Scientist: How does a nanobody grip a helical surface that mixes greasy side chains with charged and polar ones? The target is a Pedobacter response regulator, and both chains are numbered sequentially.

Target: MRKVLIIEDDIDILNVMTTILKDSYHVLPISSPRQWKNDVEEFQPDIAIIDVHLGDEDGINICRELKSNSKTSHIKLVVTSALVIQPERLKEYCDAYLEKPFEIDNFTEIIEDVQLK

Starting nanobody: QVQLVETGGGLVQAGGSLRLSCAASGNIDSNFIRGWYRQAPGKQRELVAAIAGSGYTLYADSVQGRFTISRDNAKNAVYLQMNSLTPEDTAVYFCNANGVGPGDRGGIQDYWGQGTQVTVSS

Structure prediction before any mutation:
Amino acid sequence: MRKVLIIEDDIDILNVMTTILKDSYHVLPISSPRQWKNDVEEFQPDIAIIDVHLGDEDGINICRELKSNSKTSHIKLVVTSALVIQPERLKEYCDAYLEKPFEIDNFTEIIEDVQLK
Amino acid sequence: QVQLVETGGGLVQAGGSLRLSCAASGNIDSNFIRGWYRQAPGKQRELVAAIAGSGYTLYADSVQGRFTISRDNAKNAVYLQMNSLTPEDTAVYFCNANGVGPGDRGGIQDYWGQGTQVTVSS
Repeated sequence: MRKVLIIEDDIDILNVMTTILKDSYHVLPISSPRQWKNDVEEFQPDIAIIDVHLGDEDGINICRELKSNSKTSHIKLVVTSALVIQPERLKEYCDAYLEKPFEIDNFTEIIEDVQLK
Repeated sequence: QVQLVETGGGLVQAGGSLRLSCAASGNIDSNFIRGWYRQAPGKQRELVAAIAGSGYTLYADSVQGRFTISRDNAKNAVYLQMNSLTPEDTAVYFCNANGVGPGDRGGIQDYWGQGTQVTVSS
């Protein structure tokens, strides 16, 4: 099974995403980005789902770091946000975008589609 | 430990309704997702509906508008109201509770009931 890292500080949303994916993927759910570099190194995800707003940390900056490092640039990045974000700008730092709130089938489809890119 | 027990399954005619109940014994973190999965013969188990600790709900497209999940925290119970049933809804329905364990890198805790049969005849 493919490996999915989720970084989301809202425990309800983290648990929802985990619930949807746990039967199809190896999931590592993370409620805090403090150790995200170690988490990525140890887990070796194929896909990372990263909330834009992670308290004091900016999820877009995590995406930029992952894309800019040759050891991690292969990870497929899905950015999630409750706010409206201009889609054409997102392509600079992520492979897909998921707006909250979301539905099960839309979420699942985005995760499946991002693996084809 | 945690035990989940489903009730309310049975045989119903197409177009009919059923209400499933899931009672839990033991301690389940209030932040855990409670939900219903179903498995038809020869098919993979699929998530049907889920409800978060905050009350946020999710539904599979195939049941949206027909099924309603709810929870009663005082009774430690979760319900699935199933309306406008079709033969395609025939399956064993499983109650589930899951969530992330304590700490920054929590593991997944995952509890299942034994299932209840729902059969929708044409």

Colleague: It needs to cover the nonpolar groups while leaving the polar ones with partners or access to water. The structures and binding effects here are computed, so experiments might show something different.

Scientist: Tell me if N31S+G106V compromises binding.

Colleague: No, predicted binding is intact, and the starting design remains the parent sequence. In CDR1, serine keeps the backbone hydrogen bond to target N15, though it gives up packing on target I11. In CDR3, valine finds no lasting contact.

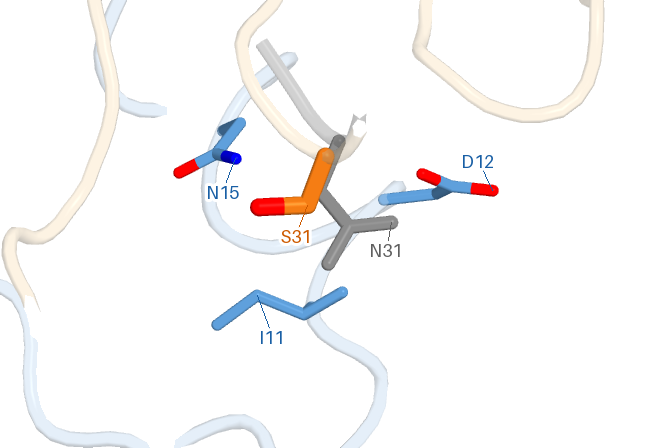
N31S near target I11, D12 and N15, with the old side chain gray, the new one orange and target residues blue. Here and below, any dashes link polar atoms that lie close in one sampled model; the discussion ignores those that don't recur across predictions.

Scientist: Is the F32T variant predicted to bind more strongly?

Colleague: No, it appears to bind more weakly, and it is dropped. Binder F32 only grazes target N15, yet the variant has no reliable pose. The ring may support CDR1 itself.

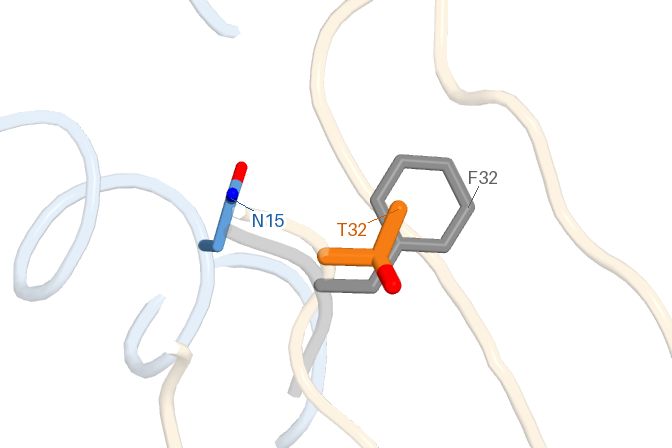
F32T beside target N15.

Scientist: Should I expect N98L+P102E to leave binding intact, or change it?

Colleague: Expect a large change for the better; this becomes the parent sequence. In CDR3, N98 hydrogen-bonds to target T19 and packs on T19 and K22. Leucine instead lies against target N15, T18 and K22, plausibly covering their carbon atoms better. Binder E102 just brushes target S31, and binder N96 gains a hydrogen bond to target K22. Leucine looks the likelier contributor, but this round cannot separate the substitutions.

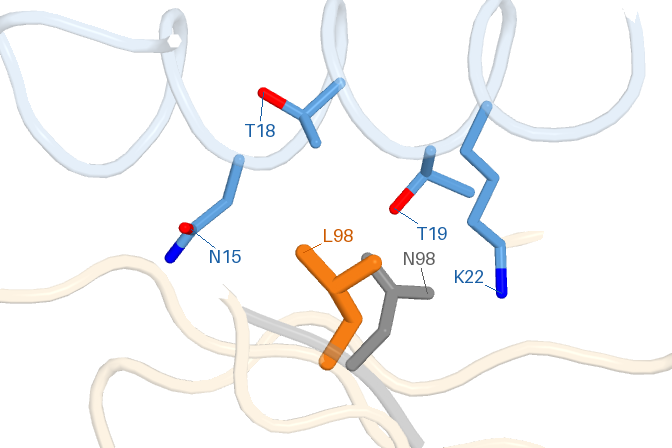
N98L among target N15, T18, T19 and K22.

Scientist: I was wondering whether R105V makes this a weaker binder.

Colleague: Not weaker, just equivalent in the predictions, so R105 stays. This CDR3 arginine forms salt bridges with target D39 and E42 in the starting design, but has no stable contact in the parent sequence. Neither does valine.

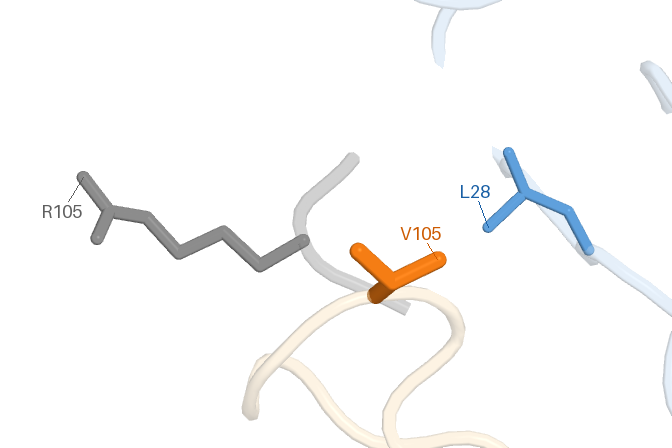
R105V near target L28, with the old binder laid onto the new pose.

Scientist: Does F32L+L98I tend to improve or spoil binding?

Colleague: It is predicted to spoil it badly and is discarded. Binder L32 skims target N15 as phenylalanine does. Isoleucine at 98 trades target N15 and T18 for T19, keeping K22. Branching next to the backbone may fit this helix poorly, though losing the ring at 32 could also matter.

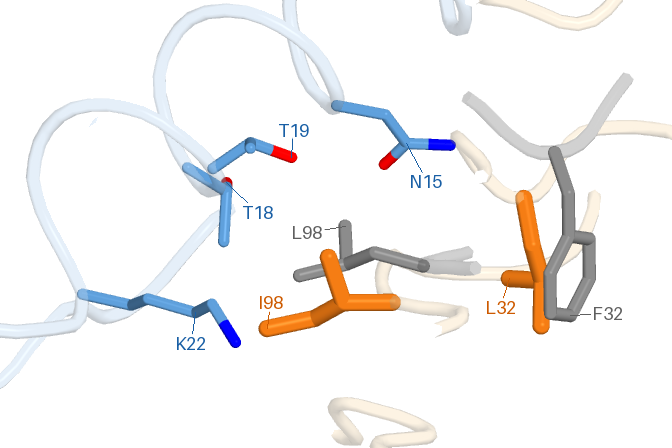
L98I and F32L with target N15, T18, T19 and K22.

Scientist: Tell me if Y56G+L98I compromises binding.

Colleague: Yes, predicted binding is severely compromised, so neither is kept. In CDR2, Y56 packs on target V16 and P101 and hydrogen-bonds to the backbone of target F102. Glycine cannot replace that side chain, but with L98I present and no dependable pose, the blame cannot be divided.

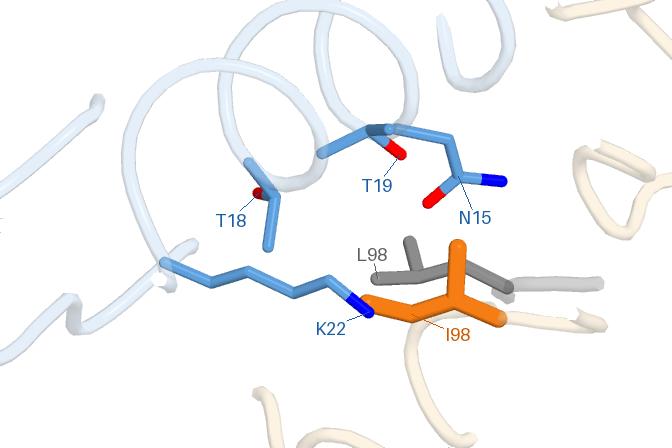
L98I with target N15, T18, T19 and K22.

Scientist: Is the G53K+D104Y variant predicted to bind more strongly?

Colleague: No, it appears comparable, and the parent sequence stands. K53 in CDR2 gains a hydrogen bond to target D12, but through its backbone, which needs no lysine. In CDR3, both residues at 104 make only glancing contact. Framework R45 loses its salt bridge to target D23, so gains and losses may cancel.

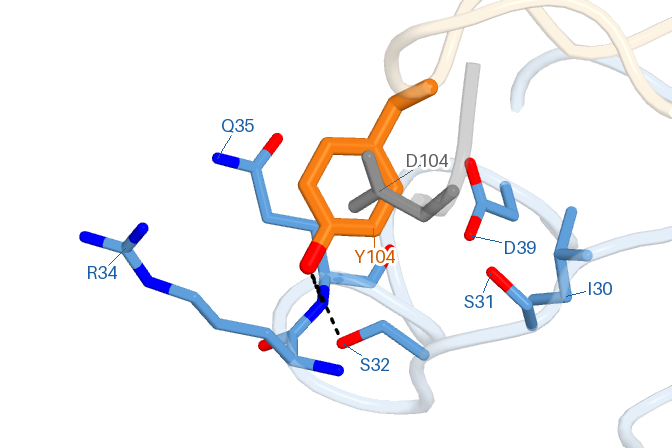
D104Y near target I30, S31, S32, R34, Q35 and D39.

Scientist: Should I expect V100S to leave binding intact, or change it?

Colleague: Expect it to stay intact; valine is retained. Binder V100 packs on target L14, T18 and P29. Serine keeps the P29 contact and the backbone hydrogen bond to target N15, and adds a side-chain bond to N15 that may offset the lost packing.

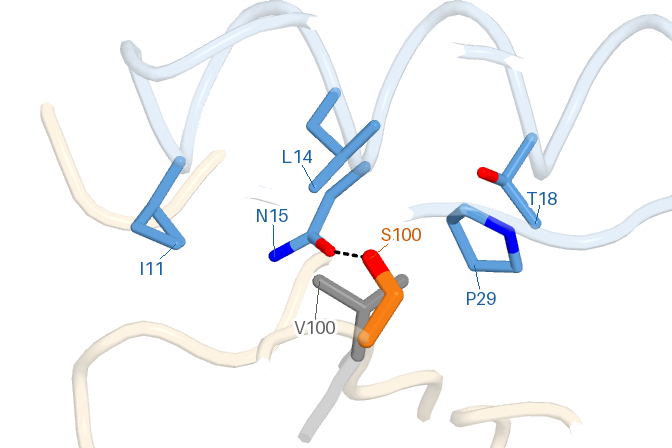
V100S among target I11, L14, N15, T18 and P29.

Scientist: I was wondering whether G106I weakens binding.

Colleague: It is predicted to be stronger, in fact, and becomes the parent sequence. Glycine hardly reaches target L28, P29 and I30, whereas isoleucine packs on L28 and I30, a natural hydrophobic match. Binder V100 also gains packing on target N15, and binder E102 on target I11, suggesting that CDR3 settles more closely.

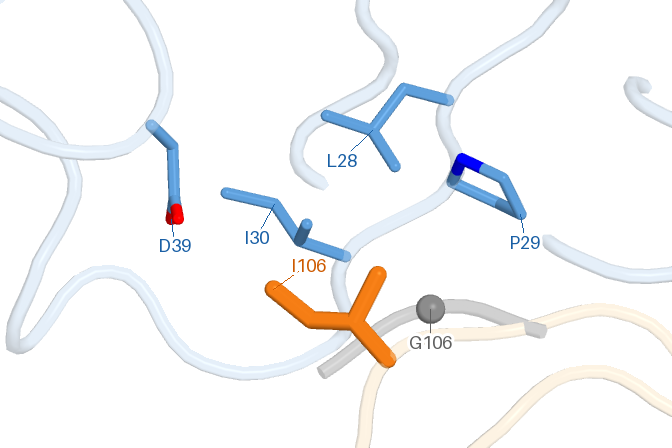
G106I near target L28, P29, I30 and D39.

Scientist: Does G101V+I106Y tend to improve or spoil binding?

Colleague: It seems to do neither in the predictions, and is not adopted. Neither new CDR3 residue holds a contact, so the packing on target L28 and I30 disappears, as does a salt bridge from binder D104 to target R34. Framework L47 gains packing on target I20 and I104, which may compensate.

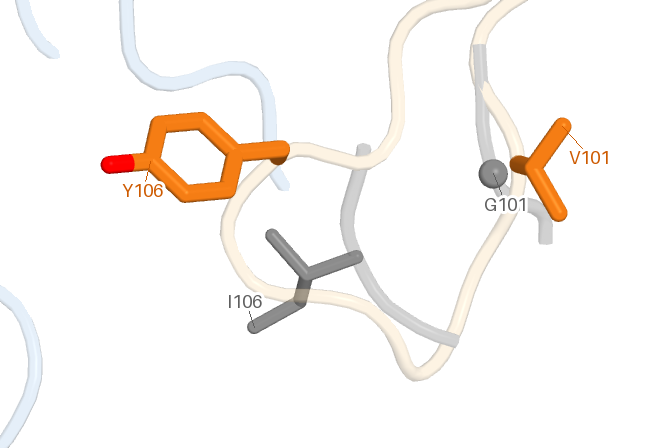
I106Y and G101V, with the old binder laid onto the new pose and no target residue close enough to draw.

Scientist: Tell me if L58I+D104S compromises binding.

Colleague: Yes, predicted binding is compromised, so both are rejected. In CDR2, I58 keeps leucine's contacts with target V16 and I104 and adds I20. Serine at binder 104 exchanges the salt bridge to target R34 for packing on target I30 and a hydrogen bond to D39. Binder V100 loses packing on target I11, N15 and T18, perhaps outweighing those additions.

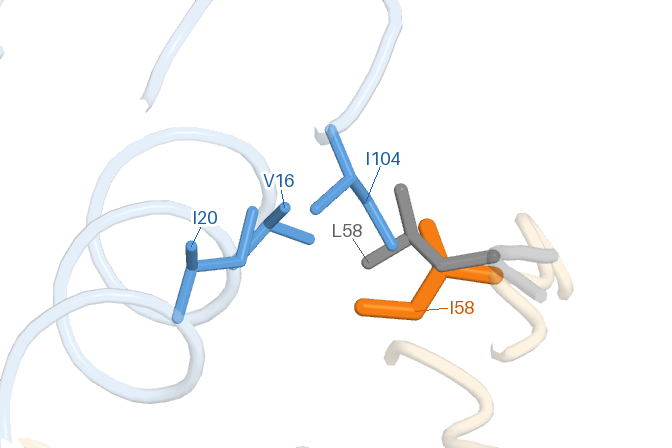
L58I against target V16, I20 and I104.

Scientist: Is the A52T variant predicted to bind more strongly?

Colleague: No, it appears to bind more weakly, and alanine stays. Alanine sits lightly by target D12 and V16, while threonine presses on D12. The extra bulk may displace CDR2, since binder Y56 loses its hydrogen bond to target F102.

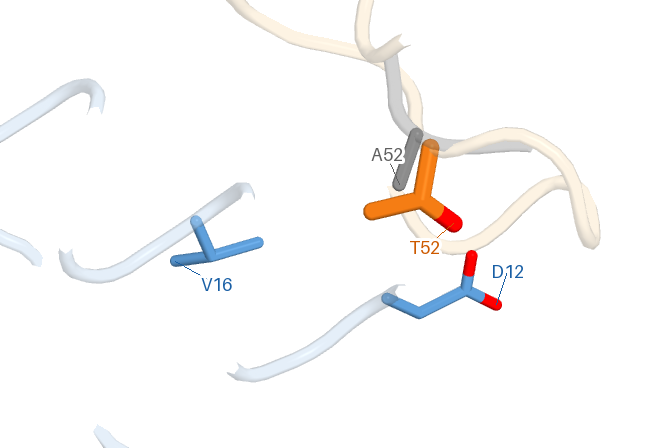
A52T beside target D12 and V16.

Scientist: Should I expect S54L+G101F to leave binding intact, or change it?

Colleague: Expect a large change for the worse; neither carries forward. Binder S54 hydrogen-bonds to target D12 through both backbone and hydroxyl. Leucine keeps only the backbone bond and puts hydrocarbon against a carboxylate. Binder F101 finds no steady partner, and neighboring V100 loses packing, so either substitution could be responsible.

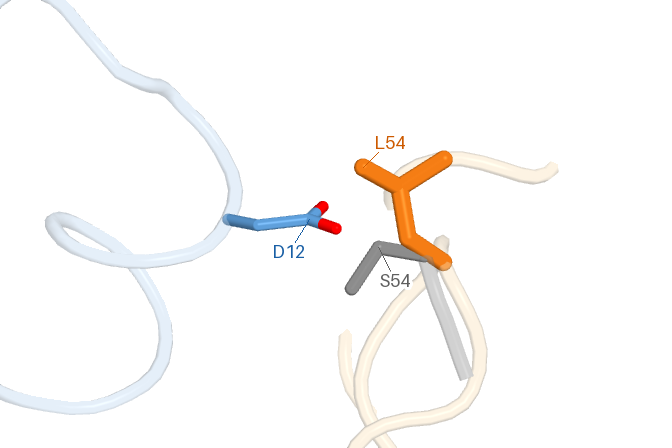
S54L beside target D12.

Scientist: I was wondering whether L98T+D110L makes this a weaker binder.

Colleague: Yes, a much weaker one in the predictions, so it is set aside. Like isoleucine, threonine at 98 branches early and trades target N15 and T18 for T19. Leucine at 110 in CDR3 touches target K22 but cannot form aspartate's salt bridge. Both are plausible costs.

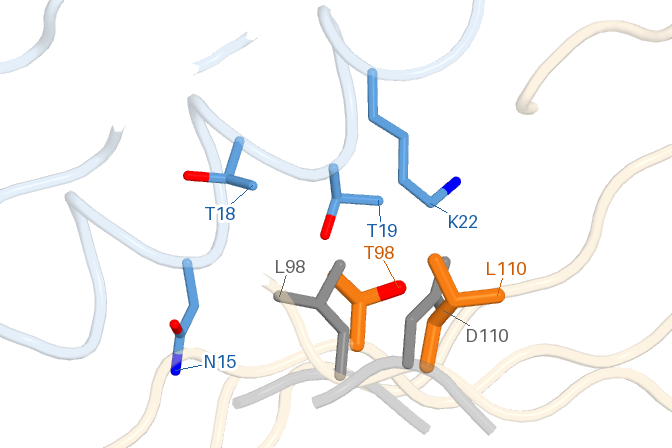
L98T and D110L with target N15, T18, T19 and K22.

Scientist: Does D104T tend to improve or spoil binding?

Colleague: It is predicted to spoil it, so aspartate remains. Threonine loses the salt bridge to target R34 and gains nothing, while binder V100 and E102 lose packing. The loop's position may matter more than the charge pair, which G101V+I106Y loses without a net penalty.

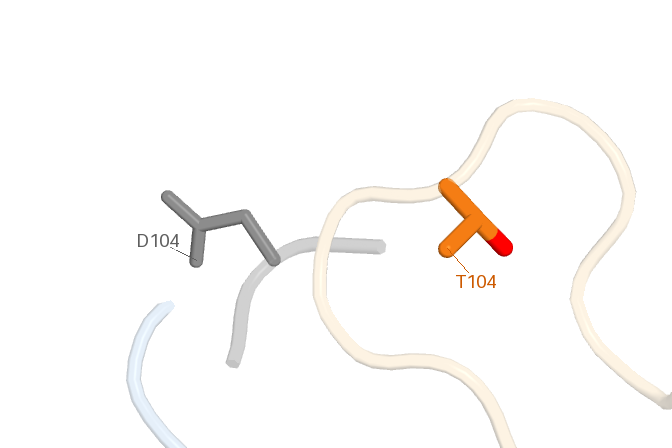
D104T, with the old binder laid onto the new pose and no target residue close enough to draw.

Scientist: Tell me if I33A+G99L compromises binding.

Colleague: It doesn't; it strengthens predicted binding and gives the new parent sequence. In CDR1, I33 packs on target N15, V16 and T19, while alanine touches only N15. L99 in CDR3 merely grazes target N15, like glycine. Framework Y37 gains hydrogen bonds to target K22 and the T19 backbone, and framework L47 packs on target I20. The smaller residue may let the framework approach, but neither substitution is tested alone.

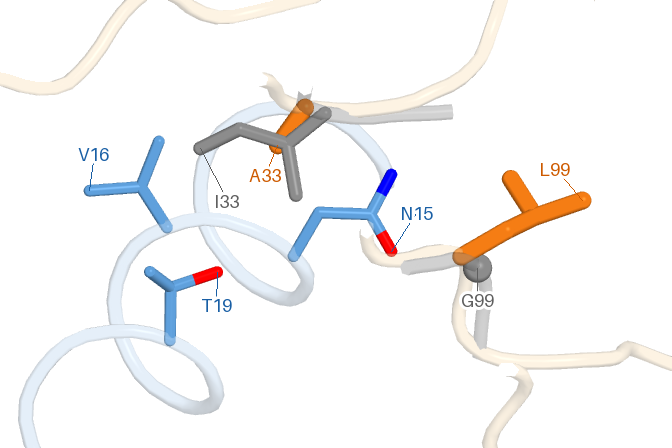
I33A and G99L near target N15, V16 and T19.

Scientist: Is the E102P variant predicted to bind more strongly?

Colleague: No, it appears comparable, so glutamate stays. Restoring proline removes packing on target I11 at no evident cost. That suggests N98L supplies most of the earlier pair's gain.

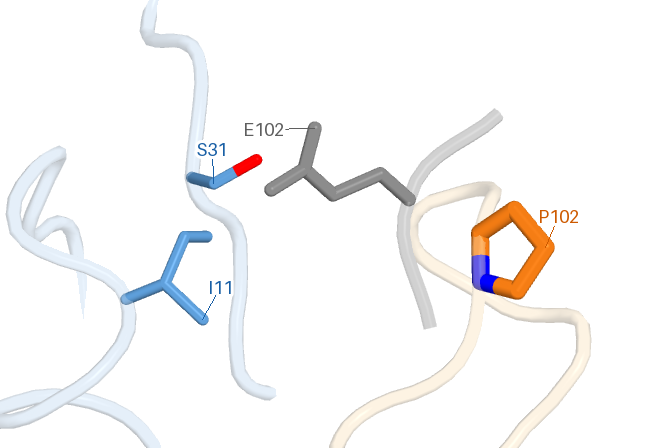
E102P near target I11 and S31.

Scientist: Which design is best overall?

Colleague: The one carrying I33A+N98L+G99L+P102E+G106I. It is predicted to bind far better than the starting design, with a confidently modelled interface.

Final nanobody: QVQLVETGGGLVQAGGSLRLSCAASGNIDSNFARGWYRQAPGKQRELVAAIAGSGYTLYADSVQGRFTISRDNAKNAVYLQMNSLTPEDTAVYFCNALLVGEGDRIGIQDYWGQGTQVTVSS

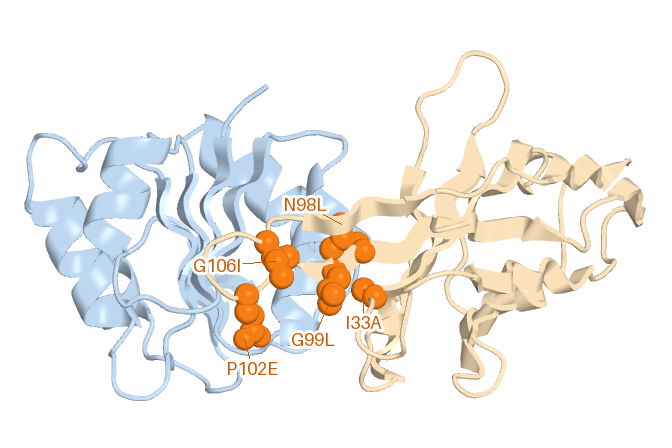
The final complex, with the target pale blue, the binder pale orange and side chains that differ from the start as orange spheres.

Scientist: What does this target want from a binder?

Colleague: The predictions favor nonpolar side chains along its helical face: binder L98 against target N15, T18 and K22, with V100 and I108 covering target T18 and P29, although serine is tolerated at 100. Binder L47 and L58 flank target I104, and Y56 covers target P101. Isoleucine at binder 106 helps when introduced, though its packing does not persist in the final model. Alanine at binder 33 is favored together with leucine at 99.

Polar partners complete the modelled interface: binder S54 for target D12, Y37 and D110 for target K22, and R45 for target D23. Binder positions 102 and 105 look permissive. The predictions argue against threonine at binder 32, 52 or 104 and, from paired substitutions only, against early branching at 98 or removing the side-chain bonds made by S54, Y56 and D110.